The starting design is an antibody Fv modelled against an anti-sigma factor antagonist from Nocardioidaceae, sitting across several target loops and the neighbouring strands and helices.

Target: MSLPHISRSEHGDTIVLRPVGEFDLSNLDLLRSTFLEAATPETSRIVIDLSGTTFVDSMAIGTMLGVARRANGWGGWVRLVGPRPNVRRVLHLTGLDKVFAMYDTVDQAVMHVQT

Starting design: VH: QVQLQQSDAELVKPGASVKISCKASGYNFTSYRMHWVKQKPEQGLEWIGYIWTDNGGTKYNEKFKGKATLTADKSSSTAYMQLNSLTSEDSAVYFCKMSGKGYWGQGTTLTVSS VL: DIVMTQSQKFMSTSLGNRVSVTCKASQNVEKYVAWFQQKPGQSPKTLIYSTNKRVSGVPDRFTGSGSGTDFTLTINNVQSEDLAEYFCQQADGKSPTFGGGTKLEIK

Numbering is sequential along each chain. Binder residues carry VH or VL, and all others belong to the target. VH Ser31, Tyr32, Arg33 and Ser99 surround the target's Asp13, while VH Trp52 and Asp54 meet its Arg45. VL Tyr32 lies against Thr40, Pro41 and Trp74, and VL Lys31 pairs with Glu37. Every structure here is predicted, and every outcome reflects a computed assessment of the interface rather than a measurement.

Each mutant is compared with its parent, the best design so far. The first is VH R33K in CDR-H1, where arginine forms a salt bridge with Asp13 and hydrogen bonds to the backbone of Pro41 and Glu42. It ranks better and becomes the parent. Lysine gives up only the Pro41 bond, so a slimmer cation seems sufficient, though the contacts do not explain the gain.

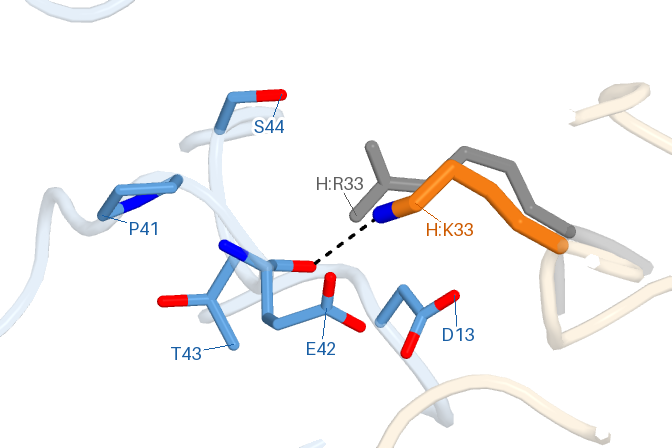
VH R33K beside Asp13, Pro41 and Glu42, with the old side chain gray, the new one orange and target residues blue. Only one of the repeated predictions is pictured each time, with dashes for its possible hydrogen bonds; the text goes by what most predictions agree on, which may be fewer bonds.

VH W52R replaces the CDR-H2 tryptophan that rests against Asp13 and Arg45. The change is predicted to impair binding severely, and no reliable pose emerges. In this parent, trading a broad ring for a positive charge near Arg45 may cost more than it returns.

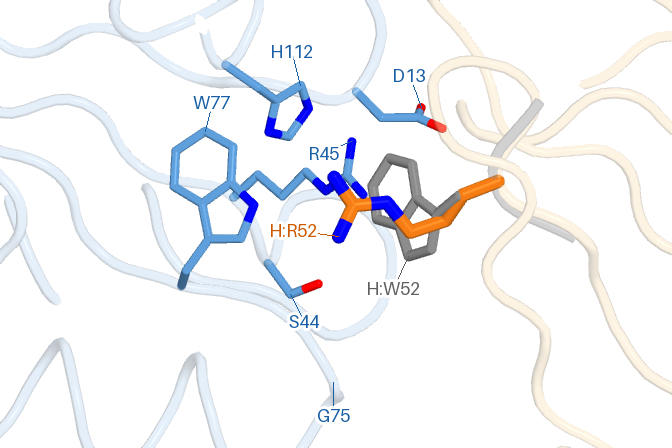
VH W52R laid onto the parent's pose, near Asp13, Ser44 and Arg45.

Next come VH Y32I, Y50M, W52Y and S99V together. The old residues contact, respectively, Gly12 and Asp13, the Trp74 backbone, Asp13 and Arg45, and Asp13. This mutant ranks far worse and cannot be placed with confidence. Disturbing three partners of Asp13 is a plausible cause, but no single change can be blamed.

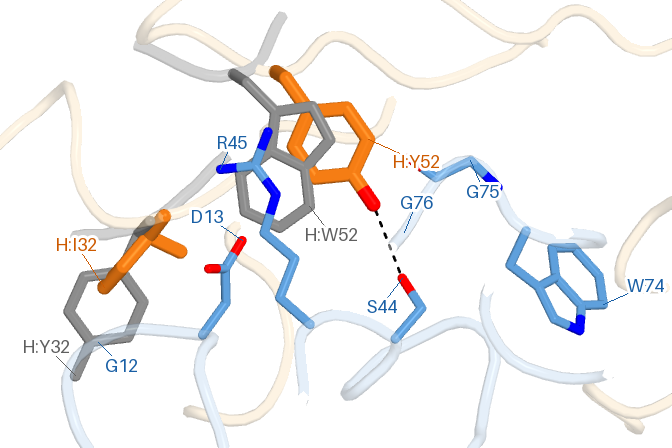
VH W52Y and Y32I around Gly12, Asp13 and Arg45.

VH S99T adds a methyl group to the CDR-H3 serine that hydrogen bonds to Asp13. The modelled interaction gets much weaker. Threonine merely presses against Asp13, and VH Lys33 loses its salt bridge, suggesting that branching close to the backbone upsets this polar cluster.

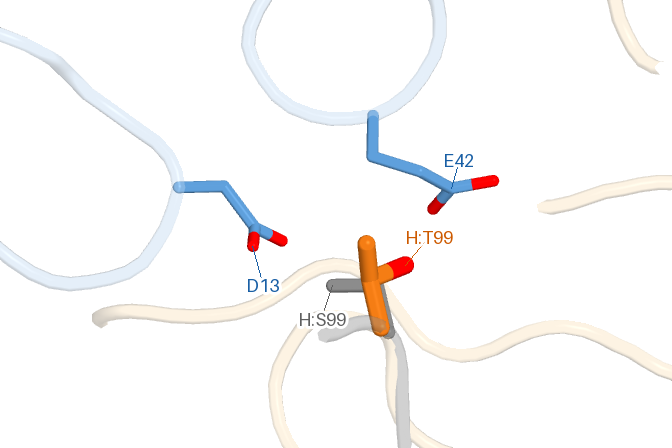
VH S99T next to Asp13 and Glu42.

On its own, VH Y32I removes the CDR-H1 ring covering Gly12 and Asp13. It underperforms badly in silico, leaving the pose uncertain. Isoleucine, branched at its first side-chain carbon, may fit poorly against this loop.

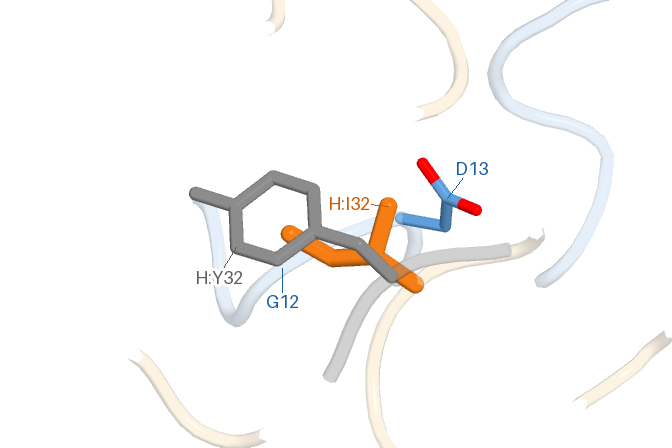
VH Y32I facing Gly12 and Asp13.

Another mutant combines VH K33Y, H35Y and S99R with VL Y32R. The original VH residues supply polar contacts to Asp13 and Glu42, while the VL tyrosine covers Thr40, Pro41 and Trp74 and bonds to Arg70. The set is expected to hurt greatly. With no dependable pose the cause is unclear, although both chains lose established contact residues.

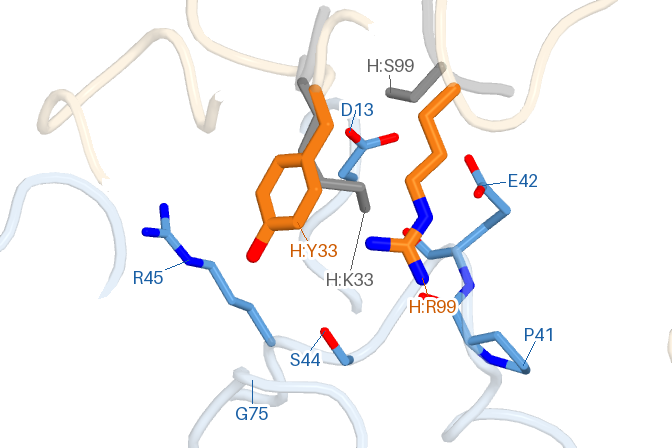
VH K33Y and S99R laid onto the parent's pose, near Asp13 and Glu42.

VH G100T puts a side chain on the CDR-H3 glycine whose backbone bonds to Glu42. Predicted binding is about the same, so the parent stays. Threonine leans on Glu42, perhaps offsetting the loss of that bond and of the salt bridge from VH Lys33 to Asp13.

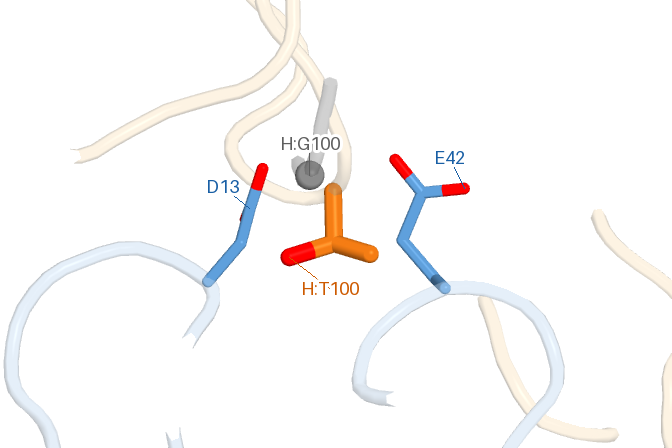
VH G100T beside Asp13 and Glu42.

In CDR-H2, VH N55T alters a residue that only grazes Arg45. The mutant ranks level with the parent and is not kept. Threonine is equally peripheral, which may explain the indifference, even though a salt bridge between VL Lys53 and Glu37 disappears.

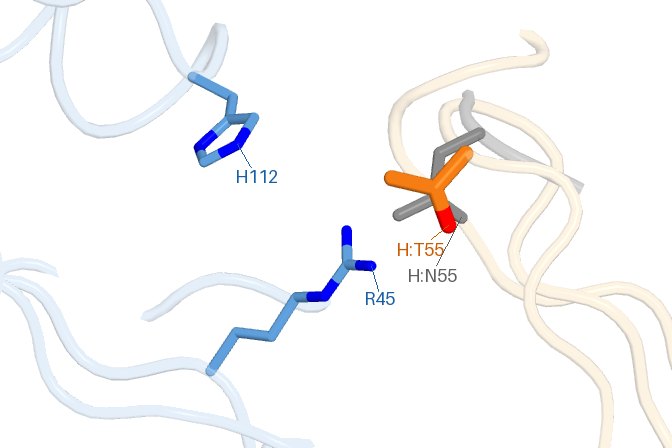
VH N55T near Arg45 and His112.

Next door, VH D54Q neutralizes the aspartate paired with Arg45. Modelled binding falls sharply, and the complex has no trustworthy arrangement. The likely reason is that glutamine can hydrogen bond but cannot complement arginine's charge.

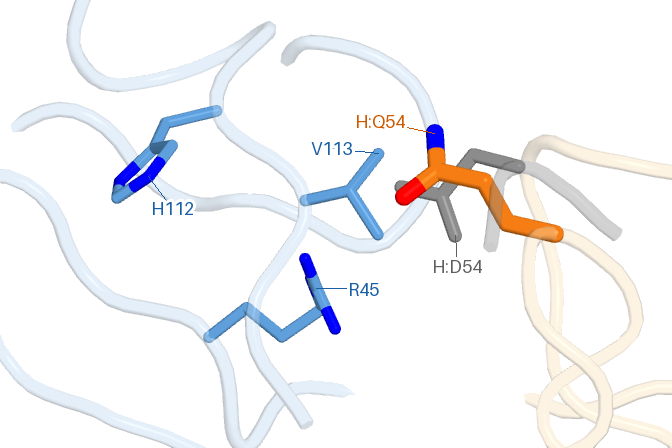
VH D54Q with Arg45, His112 and Val113.

VL D92Y changes a CDR-L3 aspartate that just brushes Pro41 and Trp74. It is predicted to improve binding and joins VH R33K in the parent. Tyrosine packs against Trp74 and bonds to it through its own backbone, although VL Lys53 loses its pairing with Glu37. An aromatic ring probably suits the tryptophan better than a carboxylate does.

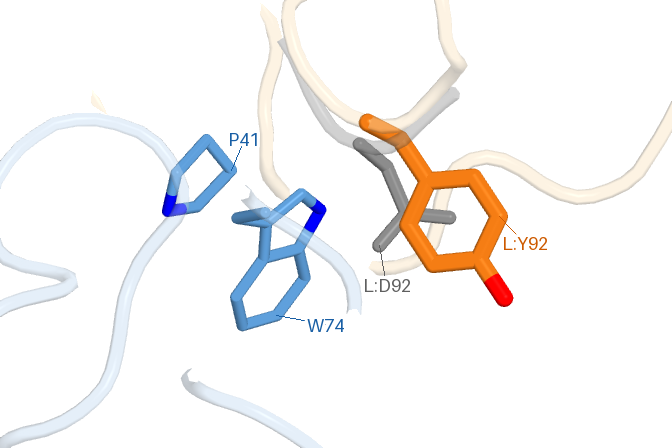
VL D92Y beside Pro41 and Trp74.

VH G100Y returns to the glycine bonded to Glu42. This mutant ranks worse. The ring meets Glu42 and Thr43, and VH Lys101 gains a salt bridge with Glu10, but VH Lys33 loses its bridge to Asp13, VL Tyr32 leaves Trp74, and VL Ala91 shifts from Pro41 to Glu42. In these surroundings, the ring seems to fit at the expense of existing contacts.

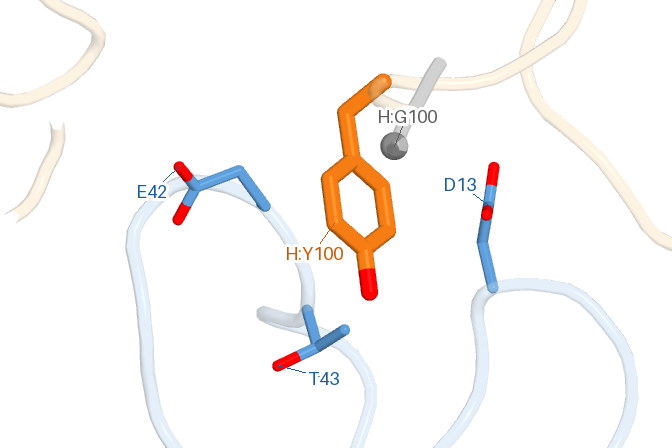
VH G100Y among Asp13, Glu42 and Thr43.

VH S31R, Y32L, S99N and G100S together replace three partners of Asp13 and one of Glu42. The modelled interaction holds roughly steady, and the parent is retained. VH Arg31 keeps its backbone bond and reaches His11, VH Leu32 covers Gly12 and Asp13, VH Asn99 still bonds to Asp13, and VH Ser100 touches Glu42. Preserving those roles may be why the set is tolerated.

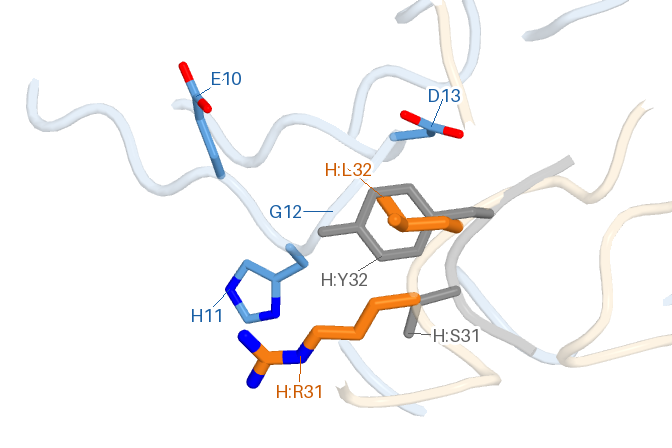
VH S31R and Y32L along His11, Gly12 and Asp13.

The following mutant carries VH K33R, W52Y and N55D plus VL V55A. The VH lysine holds Asp13 and Glu42, the tryptophan lies on Asp13 and Arg45, the asparagine skims Arg45, and the VL valine has no stable contact. It underperforms in silico. VH Arg33 adds a salt bridge to Glu42, VH Tyr52 bonds to Ser44 but leaves Asp13, and VH Asp55 pairs with Arg45. These attractive-looking contacts do not explain the decline.

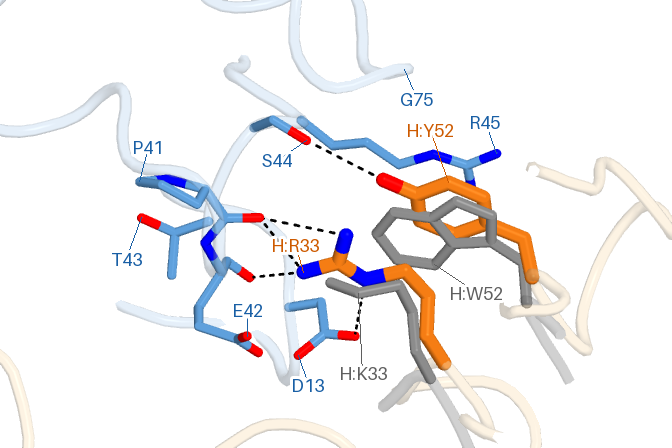
VH K33R and W52Y near Asp13, Glu42, Ser44 and Arg45.

VH W52R and G100Y now appear with VL T51S and A91L. In the parent, VH Trp52 contacts Asp13 and Arg45, VH Gly100 bonds to Glu42, VL Thr51 makes no lasting contact, and VL Ala91 touches Pro41. The combination outperforms the parent in silico, and all four changes are carried forward. VH Arg52 bonds to Ser44 and the Gly75 backbone despite lying against the like-charged Arg45. VH Tyr100 bonds to Arg8, Glu10 and Glu42, VH Lys101 pairs with Glu10, and VL Leu91 spans Pro41 and Glu42. Both VH changes rank worse alone, so their effects appear to depend on context, though this mutant cannot apportion the credit.

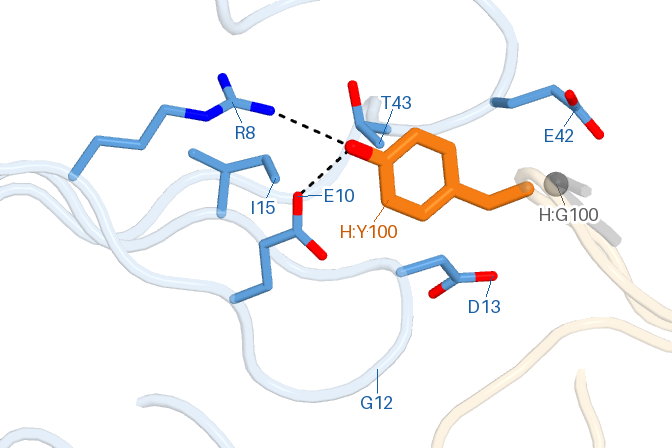
VH G100Y with Arg8, Glu10, Asp13, Glu42 and Thr43.

From this parent come VH Y32L, Y50R and N55R with VL Y32F. VH Tyr32 rests on Gly12, VH Tyr50 and VH Asn55 scarcely reach Trp74 and Arg45, and VL Tyr32 bonds to Arg70 alongside its ring contacts. The changes are expected to hurt. VH Leu32 covers Gly12 and Asp13, but neither new arginine finds a firm partner. VL Phe32 keeps the packing without the Arg70 bond, and VL Tyr92 stops packing against Trp74; either loss could contribute.

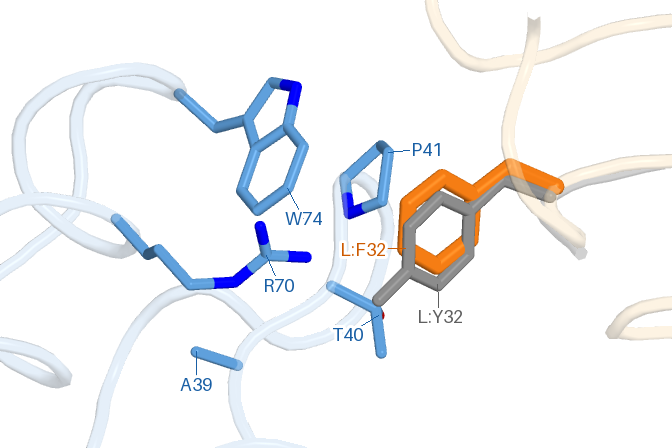
VL Y32F beside Thr40, Pro41, Arg70 and Trp74.

VH Y100G removes the side chain that bonds to Arg8 and Glu10 and lies across Asp13, Glu42 and Thr43. The mutant ranks far worse. Glycine keeps only the backbone bond to Glu42, and VH Lys101 no longer pairs with Glu10. This isolates the tyrosine as important in this parent, probably because it extends the interface onto the target's strand.

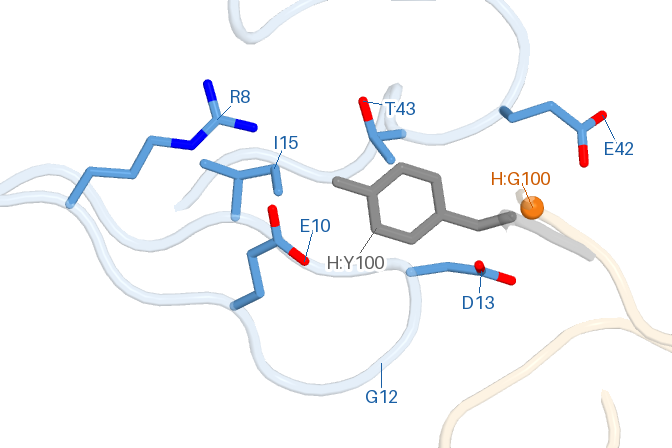
VH Y100G near Arg8, Glu10 and Glu42.

VH N55W, S99R and K101R are combined with VL K31Y. The old residues provide, respectively, a glancing contact with Arg45, a hydrogen bond to Asp13, and salt bridges to Glu10 and Glu37. Binding is predicted to suffer greatly, and the pose is unresolved. Crowding at Asp13 or lost charge pairing at Glu37 could be responsible.

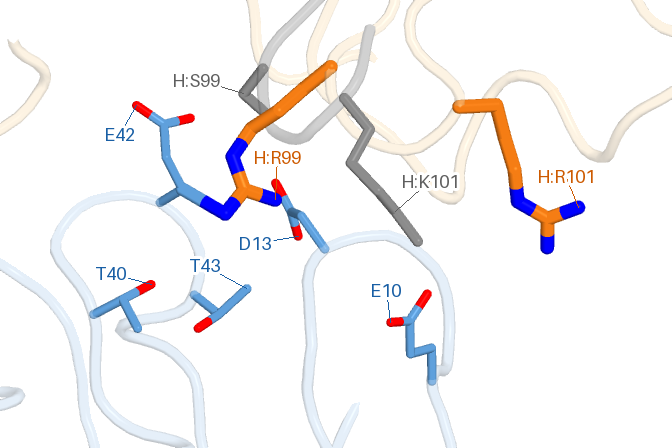
VH S99R and K101R around Glu10, Asp13 and Glu42.

The best design overall carries VH R33K, W52R and G100Y with VL T51S, A91L and D92Y. It ranks far better than the start, and its interface is confidently predicted.

Final design: VH: QVQLQQSDAELVKPGASVKISCKASGYNFTSYKMHWVKQKPEQGLEWIGYIRTDNGGTKYNEKFKGKATLTADKSSSTAYMQLNSLTSEDSAVYFCKMSYKGYWGQGTTLTVSS VL: DIVMTQSQKFMSTSLGNRVSVTCKASQNVEKYVAWFQQKPGQSPKTLIYSSNKRVSGVPDRFTGSGSGTDFTLTINNVQSEDLAEYFCQQLYGKSPTFGGGTKLEIK

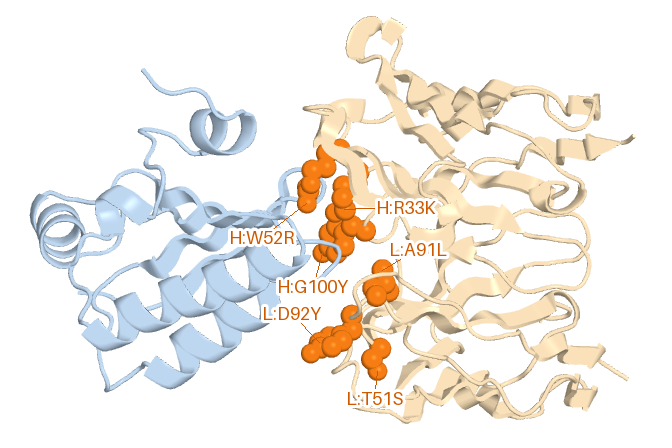
The final complex, with the target pale blue, the binder pale orange and side chains that differ from the start as orange spheres.

The predictions favor a binder that meets the target's acidic loops with positive charges and hydrogen bond donors: VH Lys33 and Ser99 at Asp13, and VH Lys97 at Glu42. They also favor an acid at VH 54 facing Arg45, and aromatic rings at VL 32 and VL 92 around Trp74, with the VL Tyr32 hydroxyl reaching Arg70. Further salt bridges join VH Lys101 to Glu10, VL Glu30 to Arg70 and VL Lys31 to Glu37. Tyrosine at VH 100 is strongly favored in the company of VH Arg52, VL Leu91 and VL Ser51. The predictions argue against beta-branched side chains at VH 32 or VH 99, neutralizing VH 54, and introducing VH Arg52 or VH Tyr100 alone.